Editing a minibinder against restriction endonuclease subunit S

The target is restriction endonuclease subunit S from Mycoplasmopsis cynos.

Target sequence: MLILYYVWEQERFNNLYIFASEGGTPSTFVEEYYKNGKIPFVKIEDTLKKYIYSTKNFITELGLNKSSAWIIKKDNIIFTNGATVGNISINKIDLSTKQGILGIILKENFNVEFIYYLLNTINFKNKINQIKTKGTFDILTLNNIDTIKINIINNKNEQLKISNLLSKIDSLIALHQRELKILKIFKKSLLQKMIVGEKFDNFISVINKNNKRLRTGKVREYLSKI

Starting binder: MSEFERLLEQYYEEGKEIKKQVQEEVYSGGNPPKKLLRKGFRSYRKIKKLLRKMKRKGWLKGDLKEQAREYRRFLRQYRRLLKRAKRNR

In silico complex, binder last:
Amino acid sequence: MLILYYVWEQERFNNLYIFASEGGTPSTFVEEYYKNGKIPFVKIEDTLKKYIYSTKNFITELGLNKSSAWIIKKDNIIFTNGATVGNISINKIDLSTKQGILGIILKENFNVEFIYYLLNTINFKNKINQIKTKGTFDILTLNNIDTIKINIINNKNEQLKISNLLSKIDSLIALHQRELKILKIFKKSLLQKMIVGEKFDNFISVINKNNKRLRTGKVREYLSKI
Amino acid sequence: MSEFERLLEQYYEEGKEIKKQVQEEVYSGGNPPKKLLRKGFRSYRKIKKLLRKMKRKGWLKGDLKEQAREYRRFLRQYRRLLKRAKRNR
């Protein structure tokens, strides 16, 4: 069945998950909660990418047990709801989060990649922004998020086809952005040589000096001959 | 005051254990036993009442002020978990 014929149904956010909660920050005044910790501990800086494979910070078992922190099993949604609102990631390791960062344990019938893309839509972001602007304080609560209506597909195989297509498109976009960046570096190098009246460097020499790897075969091939 | 501090810490530790048990049941897709949920709501209310009493008496200062923020965060998470678990039944 073509993706165009899939049936979308409206659903409340709280029906997507079996459990969702903020994390917690163990007291920073107690060294034993952090020193030599092995439990990954997510802060805002870790939520800037789609996937969380590692964290800069760690807590100990004692820190976990003496705070509101909890373990979010891998392949679930990480969503910032505190001082920074709306960063969305998928954890690829078991981890904990600070307060202001939600762990969202999805129901089994929802693909995590599909939900990731759904929450990154302009529609969902606009609904988040509407909630933020109506409050006297810029704090996004889970109760506020729970009532957001979103359009979903309930068939998991259909979800997978959509998420796979979007993931392939993202990969192509990233490839073309890398190509564009490389071309801009080469153009800038040529223009700089014109300004100072010096000999042009060949394309490969410029890319090596800038420590860049070019992955675009046809463009790389053409420019390498100039 | 130190007796209340010890009692609040005791209730909090008991509450964390009960919360972990309820959370594990929810994670596995099951429903926590009614006994466990009742124990959880009772535990939640004990912590809440004691924390309110200590706030009214002005005892949540210094190191206890920061700990009180952790207790309130814990209570919010605890209530939410218990209500979610009850609704899923």

Every structure and effect on binding here is a prediction model's presumably reasonable guess, and nothing has been measured.

1. Problem: Binder Arg87, in helix 3, only grazes target Asn14. What does Arg87Lys do? Solution: The edit is predicted to be harmless, but is not kept. Lysine grazes the same residue, so the swap probably preserves what little this position offers.

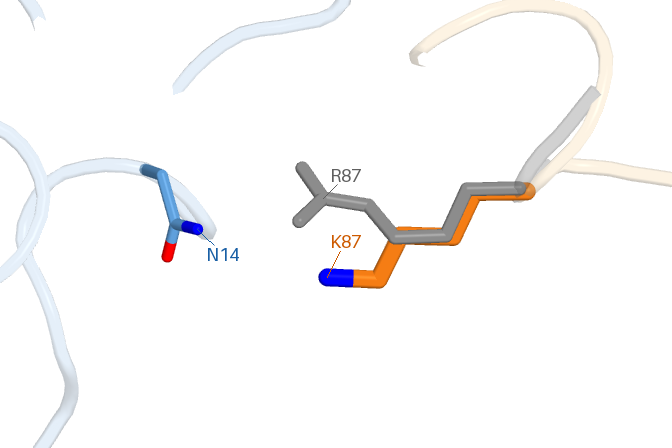
Arg87Lys beside target Asn14, with the old side chain gray, the new one orange and the target blue. The close-ups each come from a single predicted structure, whose polar contacts are dashed; the text goes by what most predictions agree on, which may be fewer bonds.

2. Problem: In binder helix 3, Gln77 hydrogen-bonds to the backbone of target Glu22 and Gly23, and Leu81 rests against target Phe19. Arg42, in binder helix 2, has no lasting contact. How does Arg42Lys/Gln77Glu/Leu81Phe fare? Solution: It is predicted to impair binding and is dropped. The binder cannot be placed reliably, and no single edit can be blamed.

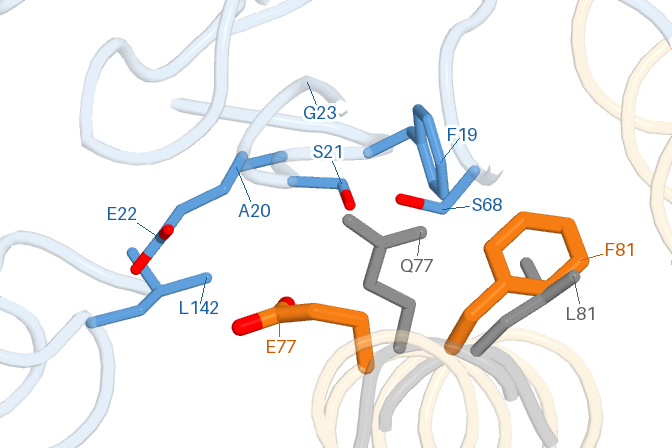
Gln77Glu/Leu81Phe near target Phe19, Glu22 and Gly23.

3. Problem: Glu66, in binder helix 3, lies against target Phe29. Does reversing its charge with Glu66Lys matter? Solution: Predicted binding is about unchanged, and glutamate stays. Lysine makes no stable contact, and binder Tyr27 loses its packing against target Trp70, suggesting that neither contact is essential.

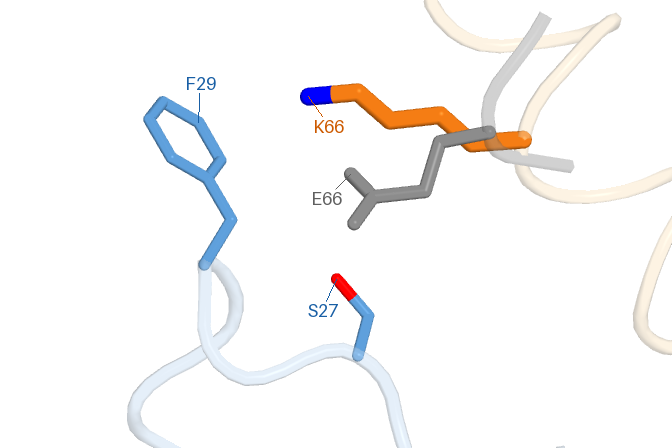
Glu66Lys near target Ser27 and Phe29.

4. Problem: Tyr27, in binder helix 1, touches target Trp70, Lys73 and Ile105 and hydrogen-bonds to the Ile71 backbone. Arg84, in binder helix 3, bonds to the backbone of target Asn14 and Tyr17, while binder loop residue Asp63 has no regular partner. What follows from Tyr27Ala/Asp63Glu/Arg84Tyr? Solution: This step is predicted to be harmful and is discarded. The binding arrangement becomes uncertain, plausibly because two well-connected side chains change at once.

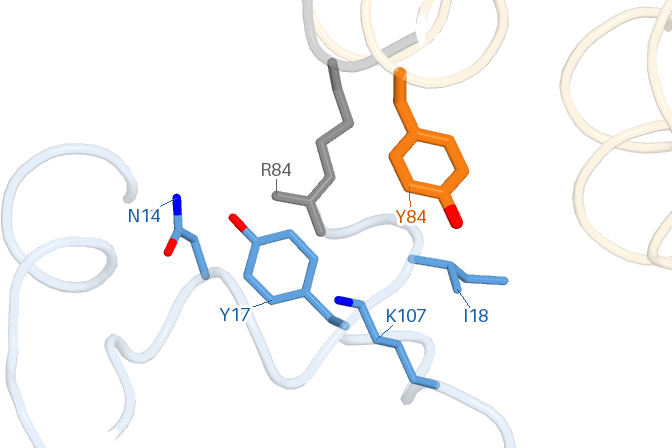
Arg84Tyr near target Asn14, Tyr17, Ile18 and Lys107.

5. Problem: Binder Gln77 reaches the backbone of target Glu22 and Gly23. What happens with the shorter side chain of Gln77Ser? Solution: The edit is predicted to impair binding, so glutamine remains. Serine bonds to target Ser21 instead, and is probably too short to reach the original partners.

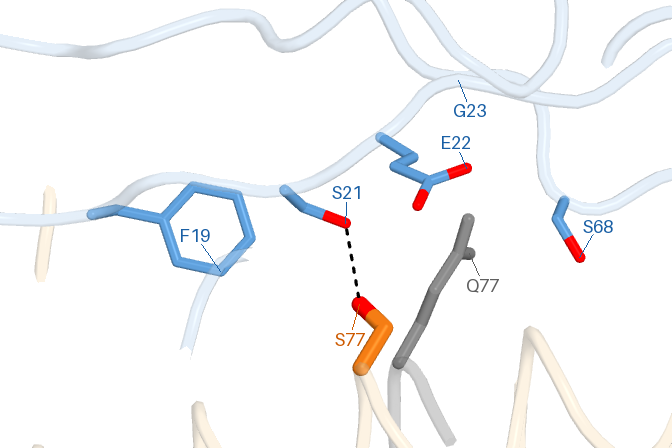
Gln77Ser near target Ser21, Glu22 and Gly23.

6. Problem: Lys16, in binder helix 1, touches target Asn65 and bonds to the Ser67 backbone. What does Lys16Arg change? Solution: It is predicted to be harmless, though it is not adopted. Arginine bonds to the target's Asn65 backbone and leans on its Lys66, against which binder Glu13 stops packing. The closeness of two positive charges may offset any gain.

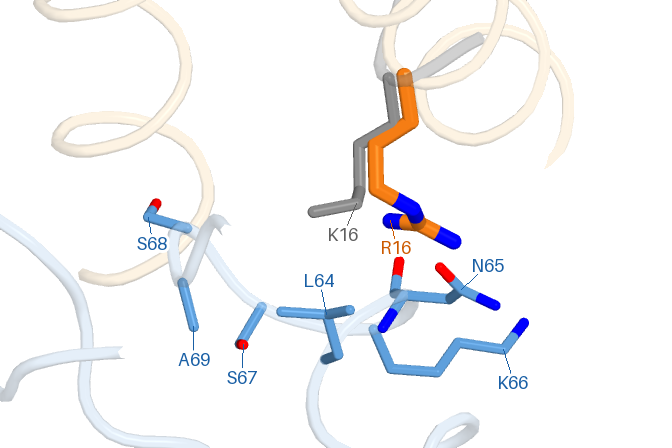
Lys16Arg near target Asn65, Lys66 and Ser67.

7. Problem: Lys20, in binder helix 1, brushes target Asn65. In helix 3, binder Glu70 touches target Ser67 and bonds to Ser68. Binder Arg80 bonds to target Tyr17 and Asn143, touches Leu142 and forms a salt bridge with Asp146. How does Lys20Phe/Glu70Asn/Arg80Val fare? Solution: It is predicted to be very harmful and is dropped. No dependable complex emerges, perhaps because two polar networks are disturbed together.

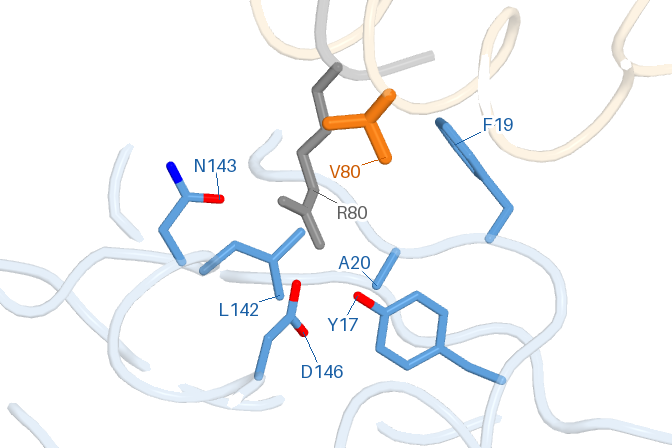
Arg80Val near target Tyr17, Leu142, Asn143 and Asp146.

8. Problem: In helix 1, binder Tyr12 skims target Lys66, Ser67 and Ser68, and binder Gln23 meets target Phe19. Binder Arg84 holds the backbone of target Asn14 and Tyr17. What does Tyr12Glu/Gln23Val/Arg84Trp do? Solution: The step is predicted to impair binding greatly and is rejected. The binder's placement is unclear. Losing arginine's hydrogen bonds may contribute, but the edits cannot be separated.

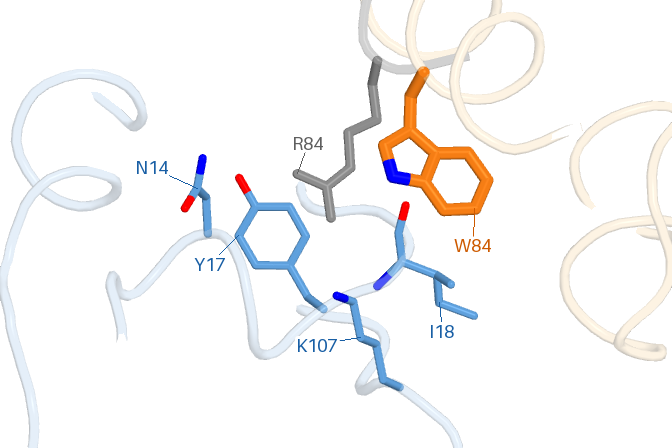
Arg84Trp near target Asn14, Tyr17, Ile18 and Lys107.

9. Problem: Binder Arg80 links target Tyr17, Leu142, Asn143 and Asp146. What does Arg80Val do alone? Solution: It is predicted to be harmful, though less so than step 7, and arginine stays. The complex is too uncertain to show contacts, but short, branched valine probably cannot reach this patch.

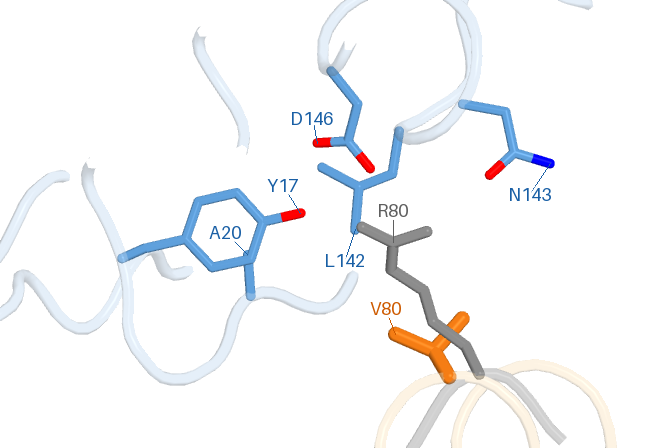
Arg80Val near target Tyr17, Ala20, Leu142, Asn143 and Asp146.

10. Problem: Glu13, in binder helix 1, forms a salt bridge with target Lys66. Binder Lys16 contacts target Asn65 and Ser67, and binder Arg84 contacts target Asn14 and Tyr17. What follows from Glu13Arg/Lys16Arg/Arg84Tyr? Solution: Predicted binding is impaired, and the edits are set aside. Arg13 loses contact, Arg16 bonds to the backbone of target Leu64, Asn65 and Ser67, and Tyr84 rests on target Ile18. Binder Gln77 trades target Gly23 for Ser21. Since Lys16Arg alone appears harmless, the lost salt bridge and Arg84 bonds are likelier causes.

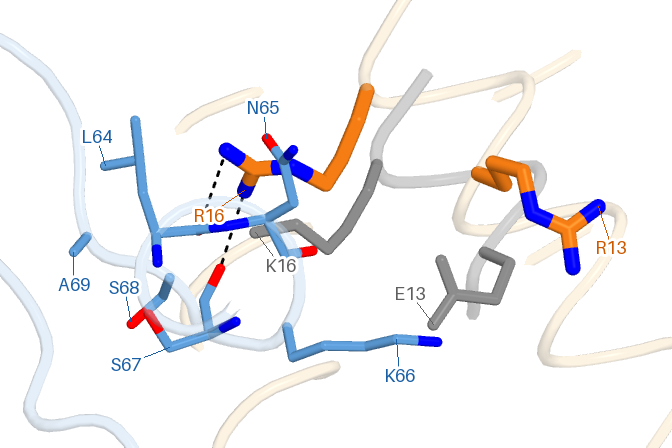
Glu13Arg/Lys16Arg near target Leu64, Asn65, Lys66 and Ser67.

11. Problem: In binder helix 1, Glu14 has no lasting contact, Lys20 brushes target Asn65, and Tyr27 engages target Trp70, Ile71, Lys73 and Ile105. How does Glu14Trp/Lys20Glu/Tyr27Ala fare? Solution: It is predicted to be very harmful and is discarded. The binder finds no reliable position. As in step 4, removing the bulky tyrosine is a suspect, though it is not tested alone.

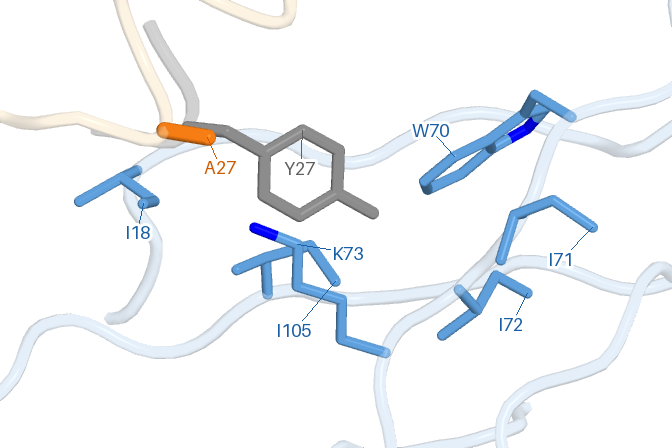
Tyr27Ala, overlaid on the earlier design's pose, near target Trp70, Ile71, Lys73 and Ile105.

12. Problem: Binder Gln77 bonds to the backbone of target Glu22 and Gly23. What happens when Gln77His puts a ring there? Solution: This edit is predicted to impair binding severely and is dropped. No trustworthy arrangement results. The rigid ring probably cannot reproduce the bonding geometry of glutamine's flexible amide.

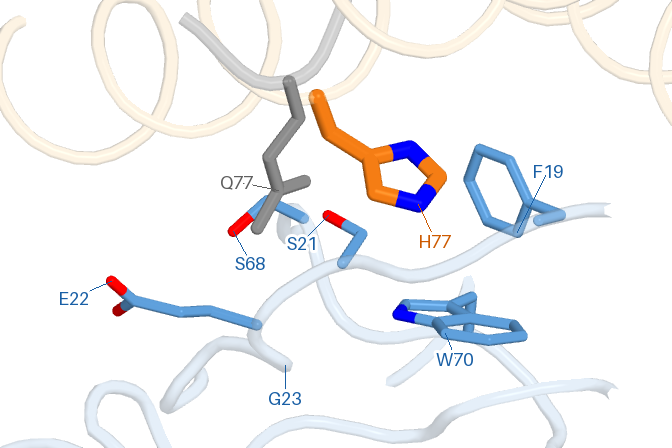
Gln77His near target Ser21, Glu22, Gly23 and Ser68.

13. Problem: Arg72, in binder helix 3, has no stable contact with the target. What does Arg72Phe do? Solution: It is predicted to be very helpful and gives the best design so far. Phenylalanine also lacks target contacts. Elsewhere, binder Tyr12 gains a bond to the target's Ser68 backbone, binder Glu66 bonds to target Ser27 and Thr28, and binder Glu13 stops packing against target Lys66. Direct contact cannot explain the gain; the edit may help the binder's helices settle.

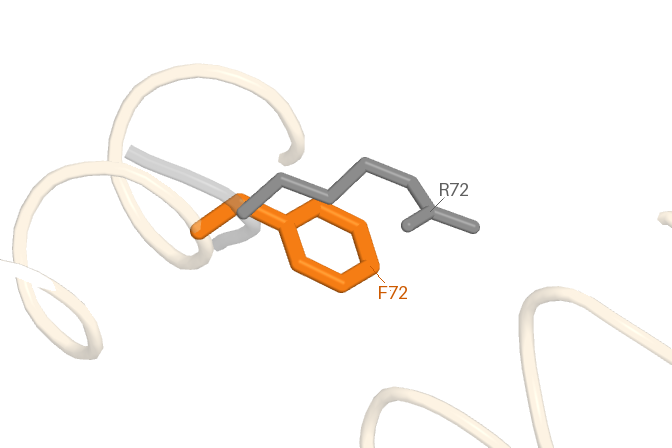
Arg72Phe, with no target residue near enough to draw.

14. Problem: Binder Tyr12 now lies against target Lys66 and Ser67 and bonds to the backbone of Ser67 and Ser68. What does removing its hydroxyl with Tyr12Phe do? Solution: The edit is predicted to improve binding and is carried forward. The ring keeps its packing without the hydrogen bonds, which perhaps do not repay the cost of taking a hydroxyl out of water.

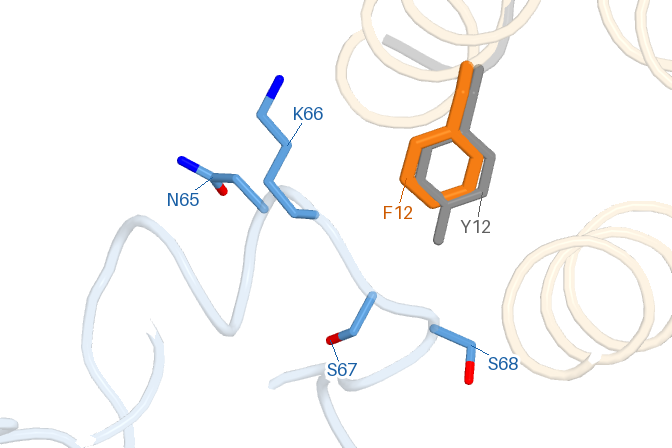
Tyr12Phe near target Lys66, Ser67 and Ser68.

15. Problem: Val26, in binder helix 1, touches target Ile18, and binder Asp63 has no regular partner. Binder Glu66 bonds to target Ser27 and Thr28 and touches Phe29. How does Val26Met/Asp63Glu/Glu66Asp compare with the best design so far? Solution: It is predicted to be helpful, and all three edits are kept. Met26 spans target Ile18 and Phe19, Glu63 stays free, and Asp66 retains only target Phe29. Binder Gln23 and Tyr27 gain packing against target Phe19, and Tyr27 adds a bond to the target's Lys73 backbone. Fuller cover of the hydrophobic patch may explain this, although no edit is isolated.

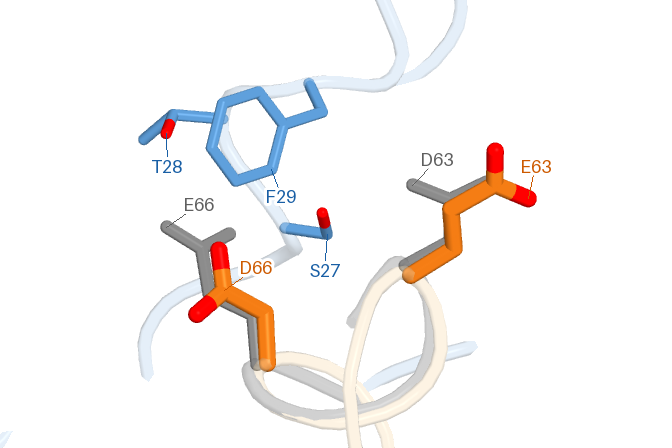
Asp63Glu/Glu66Asp with target Ser27, Thr28 and Phe29.

16. Problem: Binder Tyr27 touches target Phe19, Lys73 and Ile105 and bonds to the Ile71 and Lys73 backbone. Binder Asp66 touches target Phe29, and binder Arg80 maintains its polar network beside target Leu142. What does Tyr27Met/Asp66Glu/Arg80Met do? Solution: The step is predicted to be harmless, but is not kept. Met27 preserves the packing without the bonds, Glu66 regains target Ser27 and Thr28, and Met80 touches only target Leu142. Binder Arg73 loses a salt bridge with target Glu22. Long nonpolar side chains may suffice at 27 and 80, or Glu66 may offset their losses.

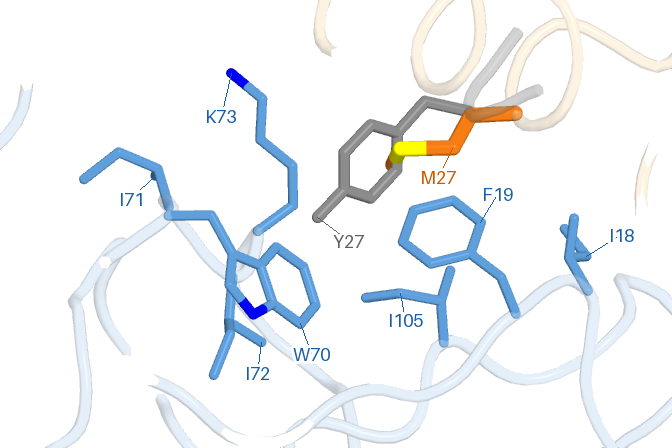
Tyr27Met near target Phe19, Ile71, Lys73 and Ile105.

The best design overall comes from step 15. It carries Tyr12Phe/Val26Met/Asp63Glu/Glu66Asp/Arg72Phe and is predicted to bind far better than the start, with a confidently modelled interface.

Final binder: MSEFERLLEQYFEEGKEIKKQVQEEMYSGGNPPKKLLRKGFRSYRKIKKLLRKMKRKGWLKGELKDQAREYFRFLRQYRRLLKRAKRNR

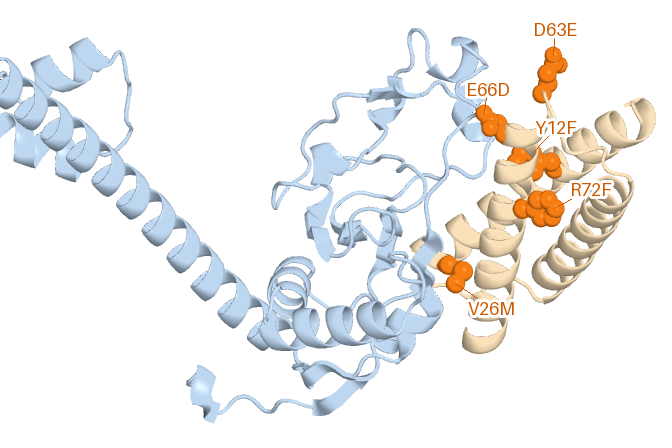
The final complex, with the target pale blue, the binder pale orange and side chains that differ from the start as orange spheres.

The predictions favor a binder that grips this target with helices 1 and 3. On helix 1, they favor phenylalanine at 12, an acid at 13 and a long basic residue at 16, facing the target's Leu64 to Ala69 stretch. Sizeable hydrophobic side chains at 26 and 27 cover target Ile18, Phe19 and Ile105.

On helix 3, they favor glutamine at 77 for bonds to the target backbone, a long side chain at 80, and phenylalanine at 72, whose large benefit appears indirect. Binder Glu70 and Arg84 also hold the target backbone and seem worth keeping, though neither is edited alone. Positions 66 and 87 are more tolerant. The predictions argue against serine or histidine at 77 and valine at 80 and, less certainly, against alanine at 27, a positive charge at 13 and aromatic residues at 84.